# Mutating a minibinder against aspartate kinase

The binder covers a mostly helical patch of aspartate kinase, where alanines and a proline form a nonpolar surface with aspartates at its edges. All structures and binding effects described here come from computation, not from laboratory measurement.

Target sequence: MRTFTLTVRPGRFAVCRLAAAAAAPPAPPATAVLYSVTRTADELSIVCPEAEAPAGAVVEGGWRVLTLAGPFDLNTEVGVLVRILQPLADAGVGIFALSTYDTDHVLVHDAQLPQAVAALQAAGHTVDDA

Starting binder: GEALYELRNPVTGRVFRLRARPSKAMLDFYEWANEMLEQGKFKSPEHERRFFEAGVRYLLREAEKERRRQ

Folding the sequences together gives this model.
């Protein structure tokens, strides 16, 4: 079974919801470990440092970020994210996942980070500190 | 005796012994892992051992990092 390396990123993050028609927040700071804005017809979803959660959003704070060591070729790599998510699901660890051009990021609650690390390492993956 | 701290699952009777007073995070991890054991979520005794070992190792490392900052 192919195994991967993940890095626990510094800081805490929030997953936020705004109405679909809401104005997007200002451009993220260049120093942010992770900032994501996804708009659908149904919602405006934002992942950002916890301290920068937008006013008026429904906010779920207290997340930590595990970044998968990449890059992965979008056209040829298959099954990468599922190999991370399956052991987390088997351990009952709730996640929020997002993919970028280069790699995947998996968010877990700060209180469940030890369980997440345990699940990933027991599956043979490597988990490093930043 | 020995200066041991015991973490016990009250349903399954599983016991883990520690040489130092467990942090809240360590207690929470053991409660979680023992619930997984009770629910049959480990694929094998080896999977169970790897999970417990990895979590304990991680938490001990985090406690050491916190001590060095103080």
């Amino acid at each position: 079974m192919r195994t991967f390396t993940l890095t626990v990123r510094p800081g805490r993050f929030a997953v936020c919801r705004l109405a679909a028609a809401a104005a997007a927040p200002p451009a993220p700071p260049a120093t942010a470990v992770l900032y994501s804005v996804t708009r659908t017809a149904d919602e405006l979803s934002i992942v950002c440092p916890e301290a920068e959660a937008p006013a008026g959003a429904v906010v779920e704070g207290g997340w930590r970020v595990l970044t998968l060591a990449g890059p992965f070729d979008l056209n040829t790599e298959v099954g990468v994210l599922v190999r991370i998510l399956q052991p987390l699901a088997d351990a009952g660890v709730g996640i929020f996942a997002l993919s970028t051009y280069d790699t995947d990021h998996v968010l877990v609650h700060d209180a469940q980070l030890p369980q997440a690390v345990a699940a990933l390492q027991a599956a043979g993956h490597t988990v490093d500190d930043a | 005796g020995e200066a041991l701290y015991e973490l016990r699952n009250p349903v399954t009777g599983r016991v883990f012994r520690l040489r130092a007073r467990p942090s809240k995070a360590m207690l929470d991890f053991y409660e979680w892992a023992n619930e997984m054991l009770e629910q049959g979520k480990f694929k094998s005794p080896e999977h169970e051992r790897r999970f417990f070992e990895a979590g304990v190792r991680y938490l001990l490392r985090e406690a050491e990092k916190e001590r060095r900052r103080q």

The binder has 70 residues, and below, every residue numbered above 70 is the target's and all others are the binder's. From the binder's first helix, Phe29 lies against Pro114, Gln115 and Ala118, while Trp32 hydrogen-bonds to the backbone of Ala91. From its second helix, Arg50 hydrogen-bonds to the backbone of Ala122, and Phe51 covers a cluster of alanines. Each mutant is made from the working design, the best so far, and compared with it.

1. Phe29Tyr + Leu59Met + Arg61Trp would impair recognition of the target. True? True, predicted recognition is greatly impaired. Tyrosine adds a hydroxyl to the ring beside Pro114 and Ala118, methionine replaces a leucine touching Pro114, and tryptophan cannot keep Arg61's salt bridge to Asp129. The mutant cannot be placed reliably on the target, so its new contacts are unknown.

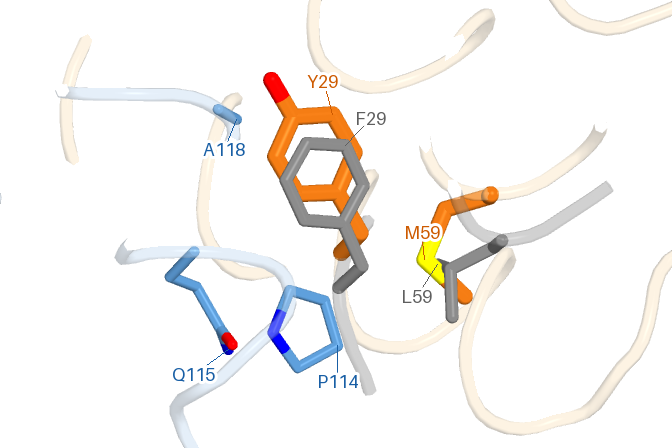
Phe29Tyr and Leu59Met near target Pro114, Gln115 and Ala118, with old side chains gray, new ones orange and target residues blue. Dashes in these pictures mark polar contacts in a single prediction; only those that persist from model to model count as bonds in the text.

2. Would Pro10Lys + Arg19Pro + Leu27Arg + Glu31Arg hurt how this binder sticks to the target? No, no real effect is predicted. These positions lie in a loop, the second strand and the first helix, and none holds a steady contact before or after, which probably explains the tolerance. The starting design stays.

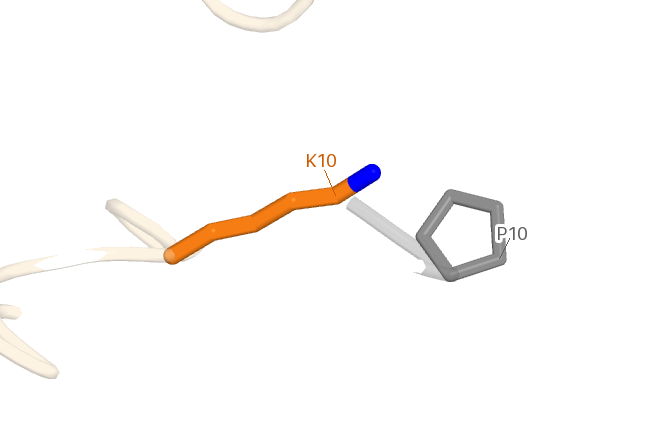
Pro10Lys, with the old binder laid onto the new pose and no target residue close enough to draw.

3. Does the His47Gln + Phe51Leu + Gly55Ser mutant show enhanced affinity over the working design? Yes, predicted affinity is enhanced. All three sit in the second helix. Phe51 spans Ala91, Ala118, Ala119 and Ala122, whereas leucine keeps only Ala118 and Ala122. Positions 47 and 55 make little contact either way. The binder shifts: Trp32 trades Gly92 and Gln112 for packing against Ala91 and Ala118, Phe42 reaches Ala119, and Tyr58 leaves Leu113. A smaller side chain may let its neighbors settle onto the alanines, though leucine's share is not isolated. All three mutations carry forward.

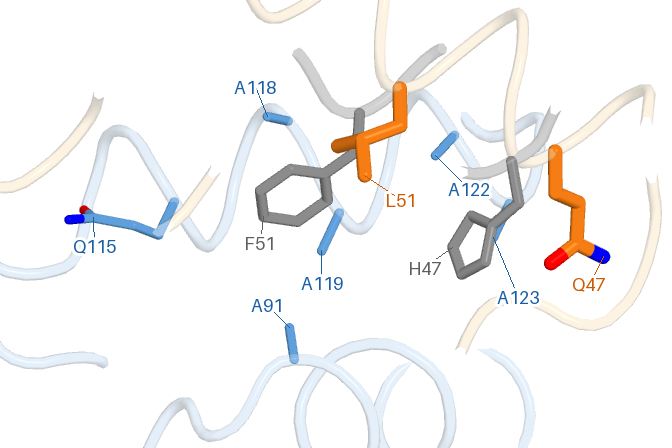
Phe51Leu and His47Gln with target Ala91, Ala118, Ala119 and Ala122.

4. Phe29Ile + Tyr58Leu would weaken recognition. True? True, a severe loss is predicted, and no dependable binding position emerges. Both original rings rest against Pro114, one from each helix. The replacements are still hydrophobic, which suggests that a flat aromatic face matters against this proline.

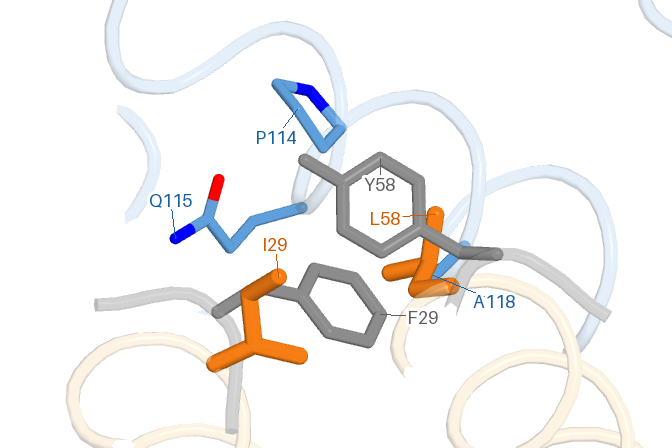
Phe29Ile and Tyr58Leu beside target Pro114, Gln115 and Ala118.

5. Would Phe29Lys + Arg50Met + Leu51Ser hurt binding? Yes, it is predicted to hurt badly. Lysine brings charge to the ring's site by Pro114, methionine cannot donate Arg50's hydrogen bond, and serine offers little to cover Ala118 and Ala122. With the mutant's placement uncertain, any of these could be responsible.

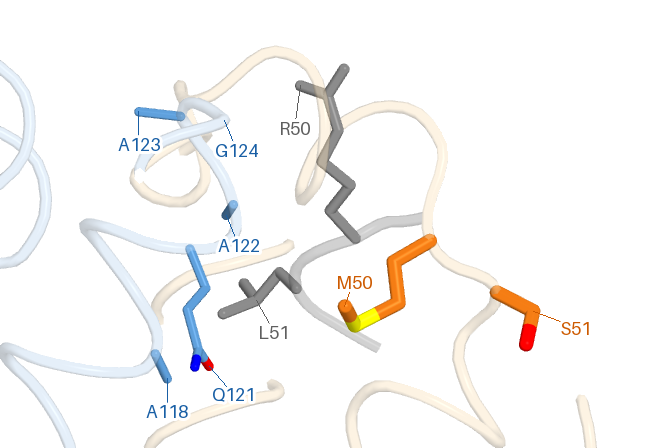
Leu51Ser and Arg50Met, laid onto the earlier pose, near target Ala118, Gln121 and Ala122.

6. Does Met36Lys + Lys43Glu + Gln47Asp + Leu51Lys enhance affinity? No, computed affinity is sharply diminished, and the complex is poorly defined. Met36 on Ala91 and Leu51 on Ala118 and Ala122 both become charged, and alanine's methyl group cannot compensate a buried charge. The new acids may add to the cost, since the loop's Lys43 grazes acidic Asp90 and Gln47 grazes Ala122.

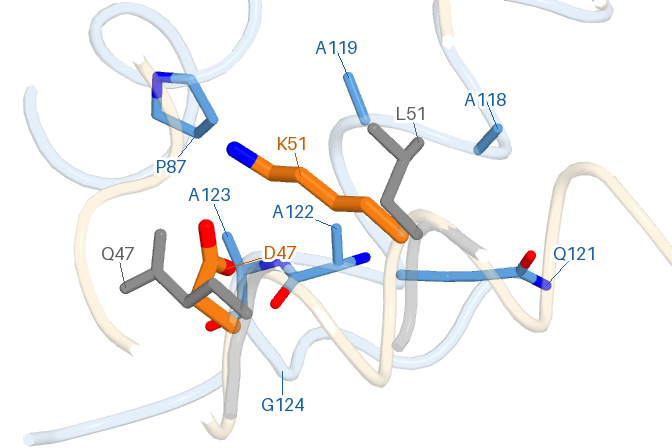
Leu51Lys and Gln47Asp, laid onto the earlier pose, near target Ala118, Ala119 and Ala122.

7. Asp28Ile + Trp32Asp + Lys41His + Leu51Phe would impair recognition. True? True, modelled recognition is far poorer, with no trustworthy pose. Asp28 and Lys41 only skim the target, and the starting design accommodates Phe51. The likeliest cause is therefore Trp32Asp, which removes both the hydrogen-bond donor for Ala91 and a broad ring over Gln115 and Ala118.

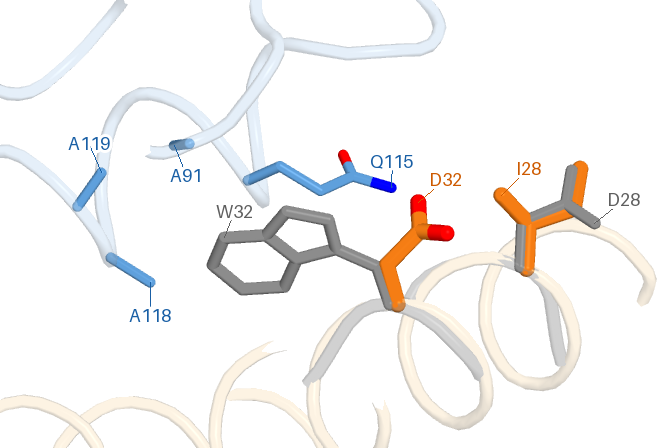
Trp32Asp and Asp28Ile, laid onto the earlier pose, near target Ala91, Gln115 and Ala118.

8. Would Asp28Ser + Lys41Met + Arg50Leu loosen the binder's hold? Yes, it is expected to loosen considerably. Positions 28 and 41 keep their faint contacts with Gln115 and Asp90. Leu50 still touches Ala122 but loses the backbone hydrogen bond and the contact with Gly124, so arginine's length and polar tip both seem useful.

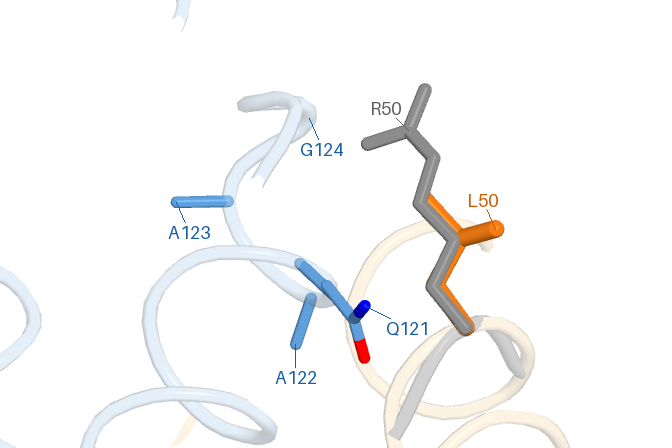
Arg50Leu beside target Gln121, Ala122, Ala123 and Gly124.

9. Does Ala3Val + Pro10Lys + Ala25Arg + Leu27Glu raise affinity over the working design? Yes, predicted affinity rises. In the first helix, Ala25 has no lasting contact, but arginine forms a salt bridge with Asp110 and lies along Pro114. That plausibly drives the gain, as the other three positions stay off the target, although it is not tested alone. Elsewhere, Lys43 pairs with Asp90, Arg50 reaches Gln121, and Phe42 leaves Ala119. All four mutations join the working design.

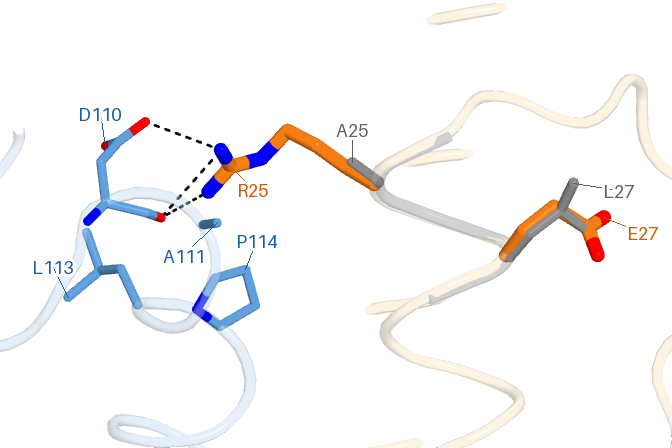
Ala25Arg and Leu27Glu with target Asp110, Ala111, Leu113 and Pro114.

10. Arg25Val + Gln47Val would impair recognition. True? True, the predicted impairment is large, and the binding position becomes uncertain. Short, uncharged valine cannot pair with Asp110, which fits a useful role for Arg25. However, Gln47 now rests on Ala122, so replacing it may also contribute.

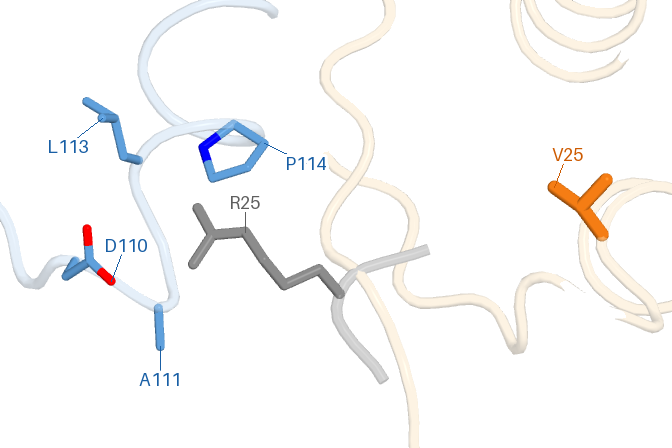
Arg25Val, laid onto the earlier pose, near target Asp110 and Pro114.

11. Would Lys43Arg + Arg50Tyr hurt how the binder sticks? Yes, it is predicted to hurt a great deal. Arg43 preserves the salt bridge to Asp90 and adds contact with Gln86. Tyr50 keeps Ala122 but gives up Gln121 and Gly124, so the likelier problem is a rigid ring failing to follow the end of the target's helix.

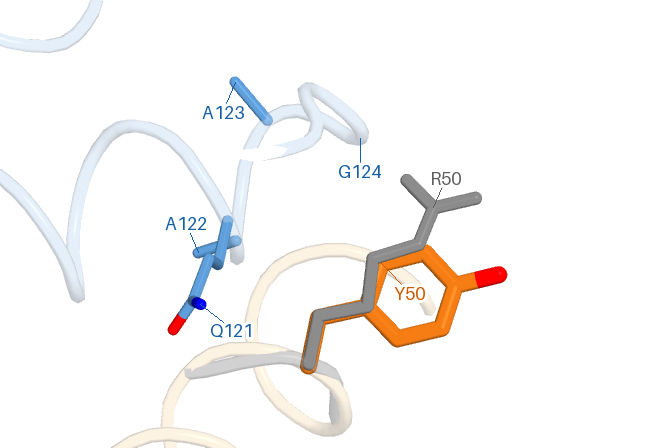
Arg50Tyr beside target Gln121, Ala122, Ala123 and Gly124.

12. Does Phe29Asn + Arg50Leu + Leu51Phe + Arg57Leu enhance affinity? No, modelled affinity is much diminished. Small, polar asparagine replaces the ring over Pro114 and Ala118, Arg50 loses its polar tip, and position 51 regains bulk. Arg57 only brushes Gln121 and probably matters less. No reliable complex is available to separate these effects.

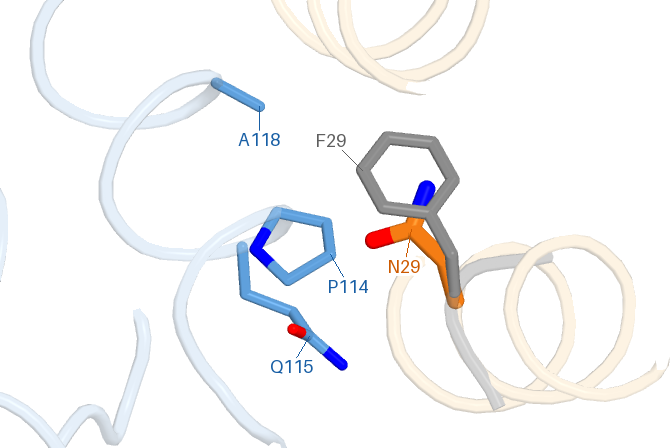
Phe29Asn near target Pro114, Gln115 and Ala118.

13. Gln47Ile + Leu51Phe + Ala54Gly + Tyr58Trp would weaken recognition. True? True, it is predicted to be far weaker. Ile47 and Trp58 keep the contacts with Ala122 and Pro114, but positions 51 and 54 both lose Ala118. Unmutated residues suffer too: Arg25 leaves Asp110 and Pro114, and Arg50 leaves Gln121. Reshaping this face of the second helix apparently disturbs the fit across the interface.

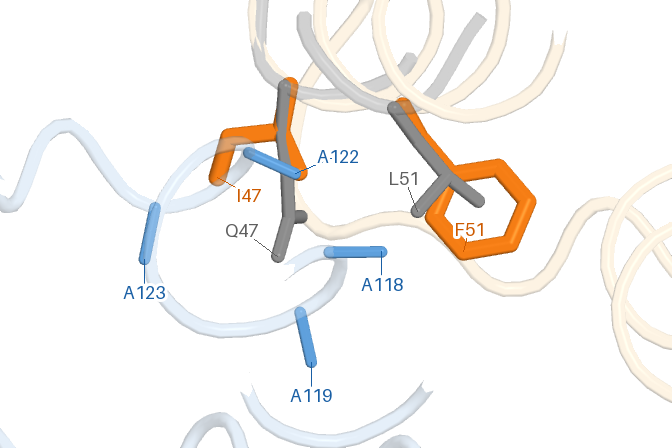
Leu51Phe and Gln47Ile with target Ala118, Ala119, Ala122 and Ala123.

14. Would Phe29His + Gln47Asn + Ala54Met + Arg57Gln hurt binding? Yes, a heavy loss is expected, and the mutant finds no convincing placement. Histidine makes the ring by Pro114 smaller and more polar, while methionine may crowd the spot where Ala54 meets Ala118. The changes at 47 and 57, near Ala122 and Gln121, cannot be ruled out either.

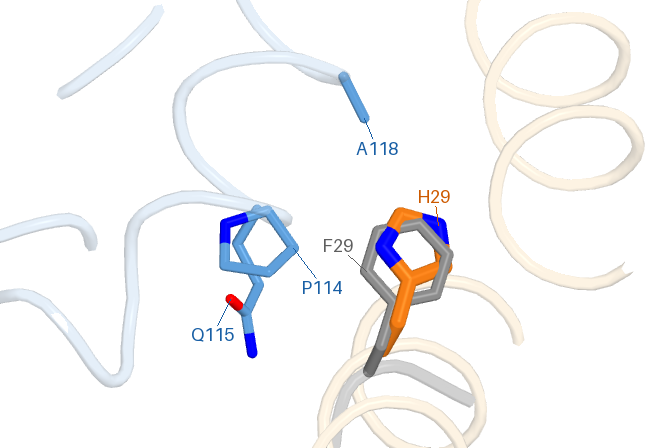
Phe29His, laid onto the earlier pose, near target Pro114, Gln115 and Ala118.

15. Does the Met36Ile + Arg57Ile mutant bind more tightly than the working design? No, its computed affinity is far lower. Position 36 loses Ala91, and position 57 loses its slight touch on Gln121. Branched isoleucine probably lacks methionine's flexible reach, and it also tends to suit helices less well.

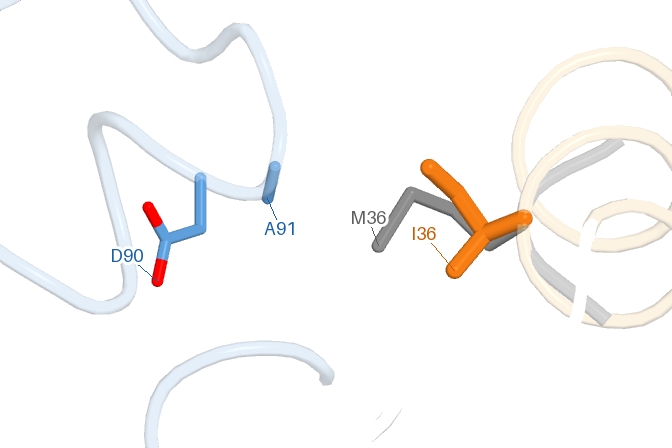
Met36Ile near target Asp90 and Ala91.

16. Asn9Ser + Met26Ala would impair recognition. True? Not true; recognition is predicted to improve. Position 9 in the first strand and position 26 in the first helix make no sustained target contact before or after, so their contacts do not explain the gain. Both mutations are kept.

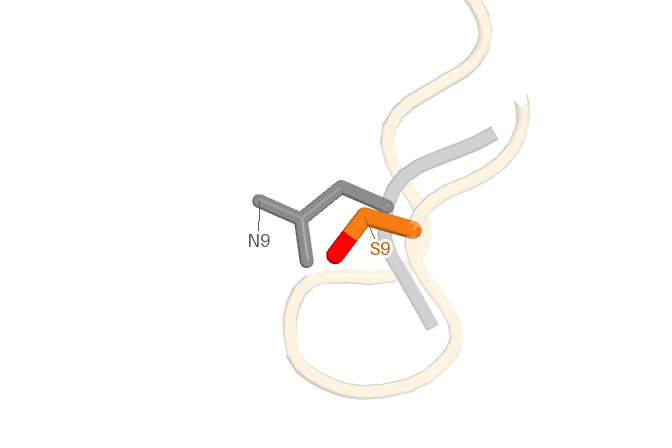
Asn9Ser, with no target residue close enough to draw.

17. Would Arg50Gln + Arg57Phe hurt the binder's hold? Yes, it is predicted to hurt severely. Gln50 still touches Ala122 but loses Gln121, Gly124 and the backbone hydrogen bond, while Phe57 loses a glancing contact with Gln121. Glutamine can donate hydrogen bonds, so it may fall short in reach or charge.

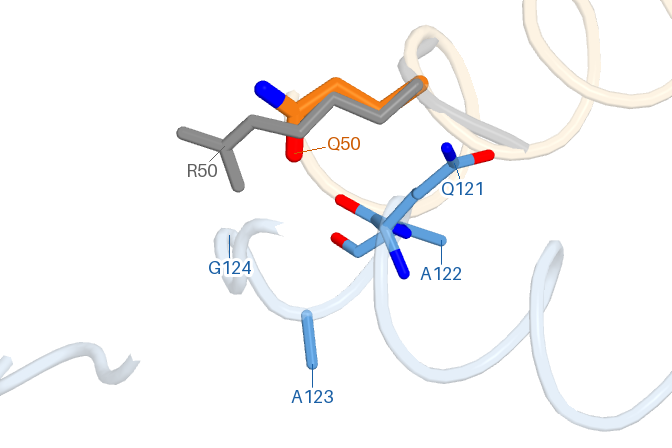
Arg50Gln beside target Gln121, Ala122, Ala123 and Gly124.

The best design overall is mutant 16, which carries Ala3Val + Asn9Ser + Pro10Lys + Ala25Arg + Met26Ala + Leu27Glu + His47Gln + Phe51Leu + Gly55Ser. It is predicted to bind far better than the start, and its interface is modelled with confidence.

Final sequence: GEVLYELRSKVTGRVFRLRARPSKRAEDFYEWANEMLEQGKFKSPEQERRLFEASVRYLLREAEKERRRQ

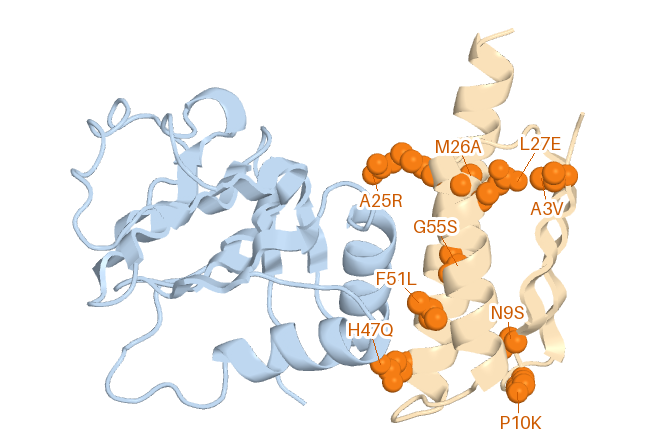
The whole final complex, with the target pale blue, the binder pale orange and side chains that differ from the start as orange spheres.

The predictions favor a closely fitted nonpolar center: aromatic Phe29 and Tyr58 against Pro114, Trp32 bonded to the backbone of Ala91 with flexible Met36 alongside, and modestly sized Leu51 and Ala54 over Ala118. Around it they favor long, positive side chains, with Arg25 at Asp110, Lys43 at Asp90, and Arg50 at the backbone of Ala122. Because every mutant combines several mutations, these individual roles remain inferences. On that evidence, the changes to avoid are placing charge over the alanines, giving up Phe29 or Trp32, resizing the side chains that face Ala118, shortening Arg25 or Met36, and replacing Arg50.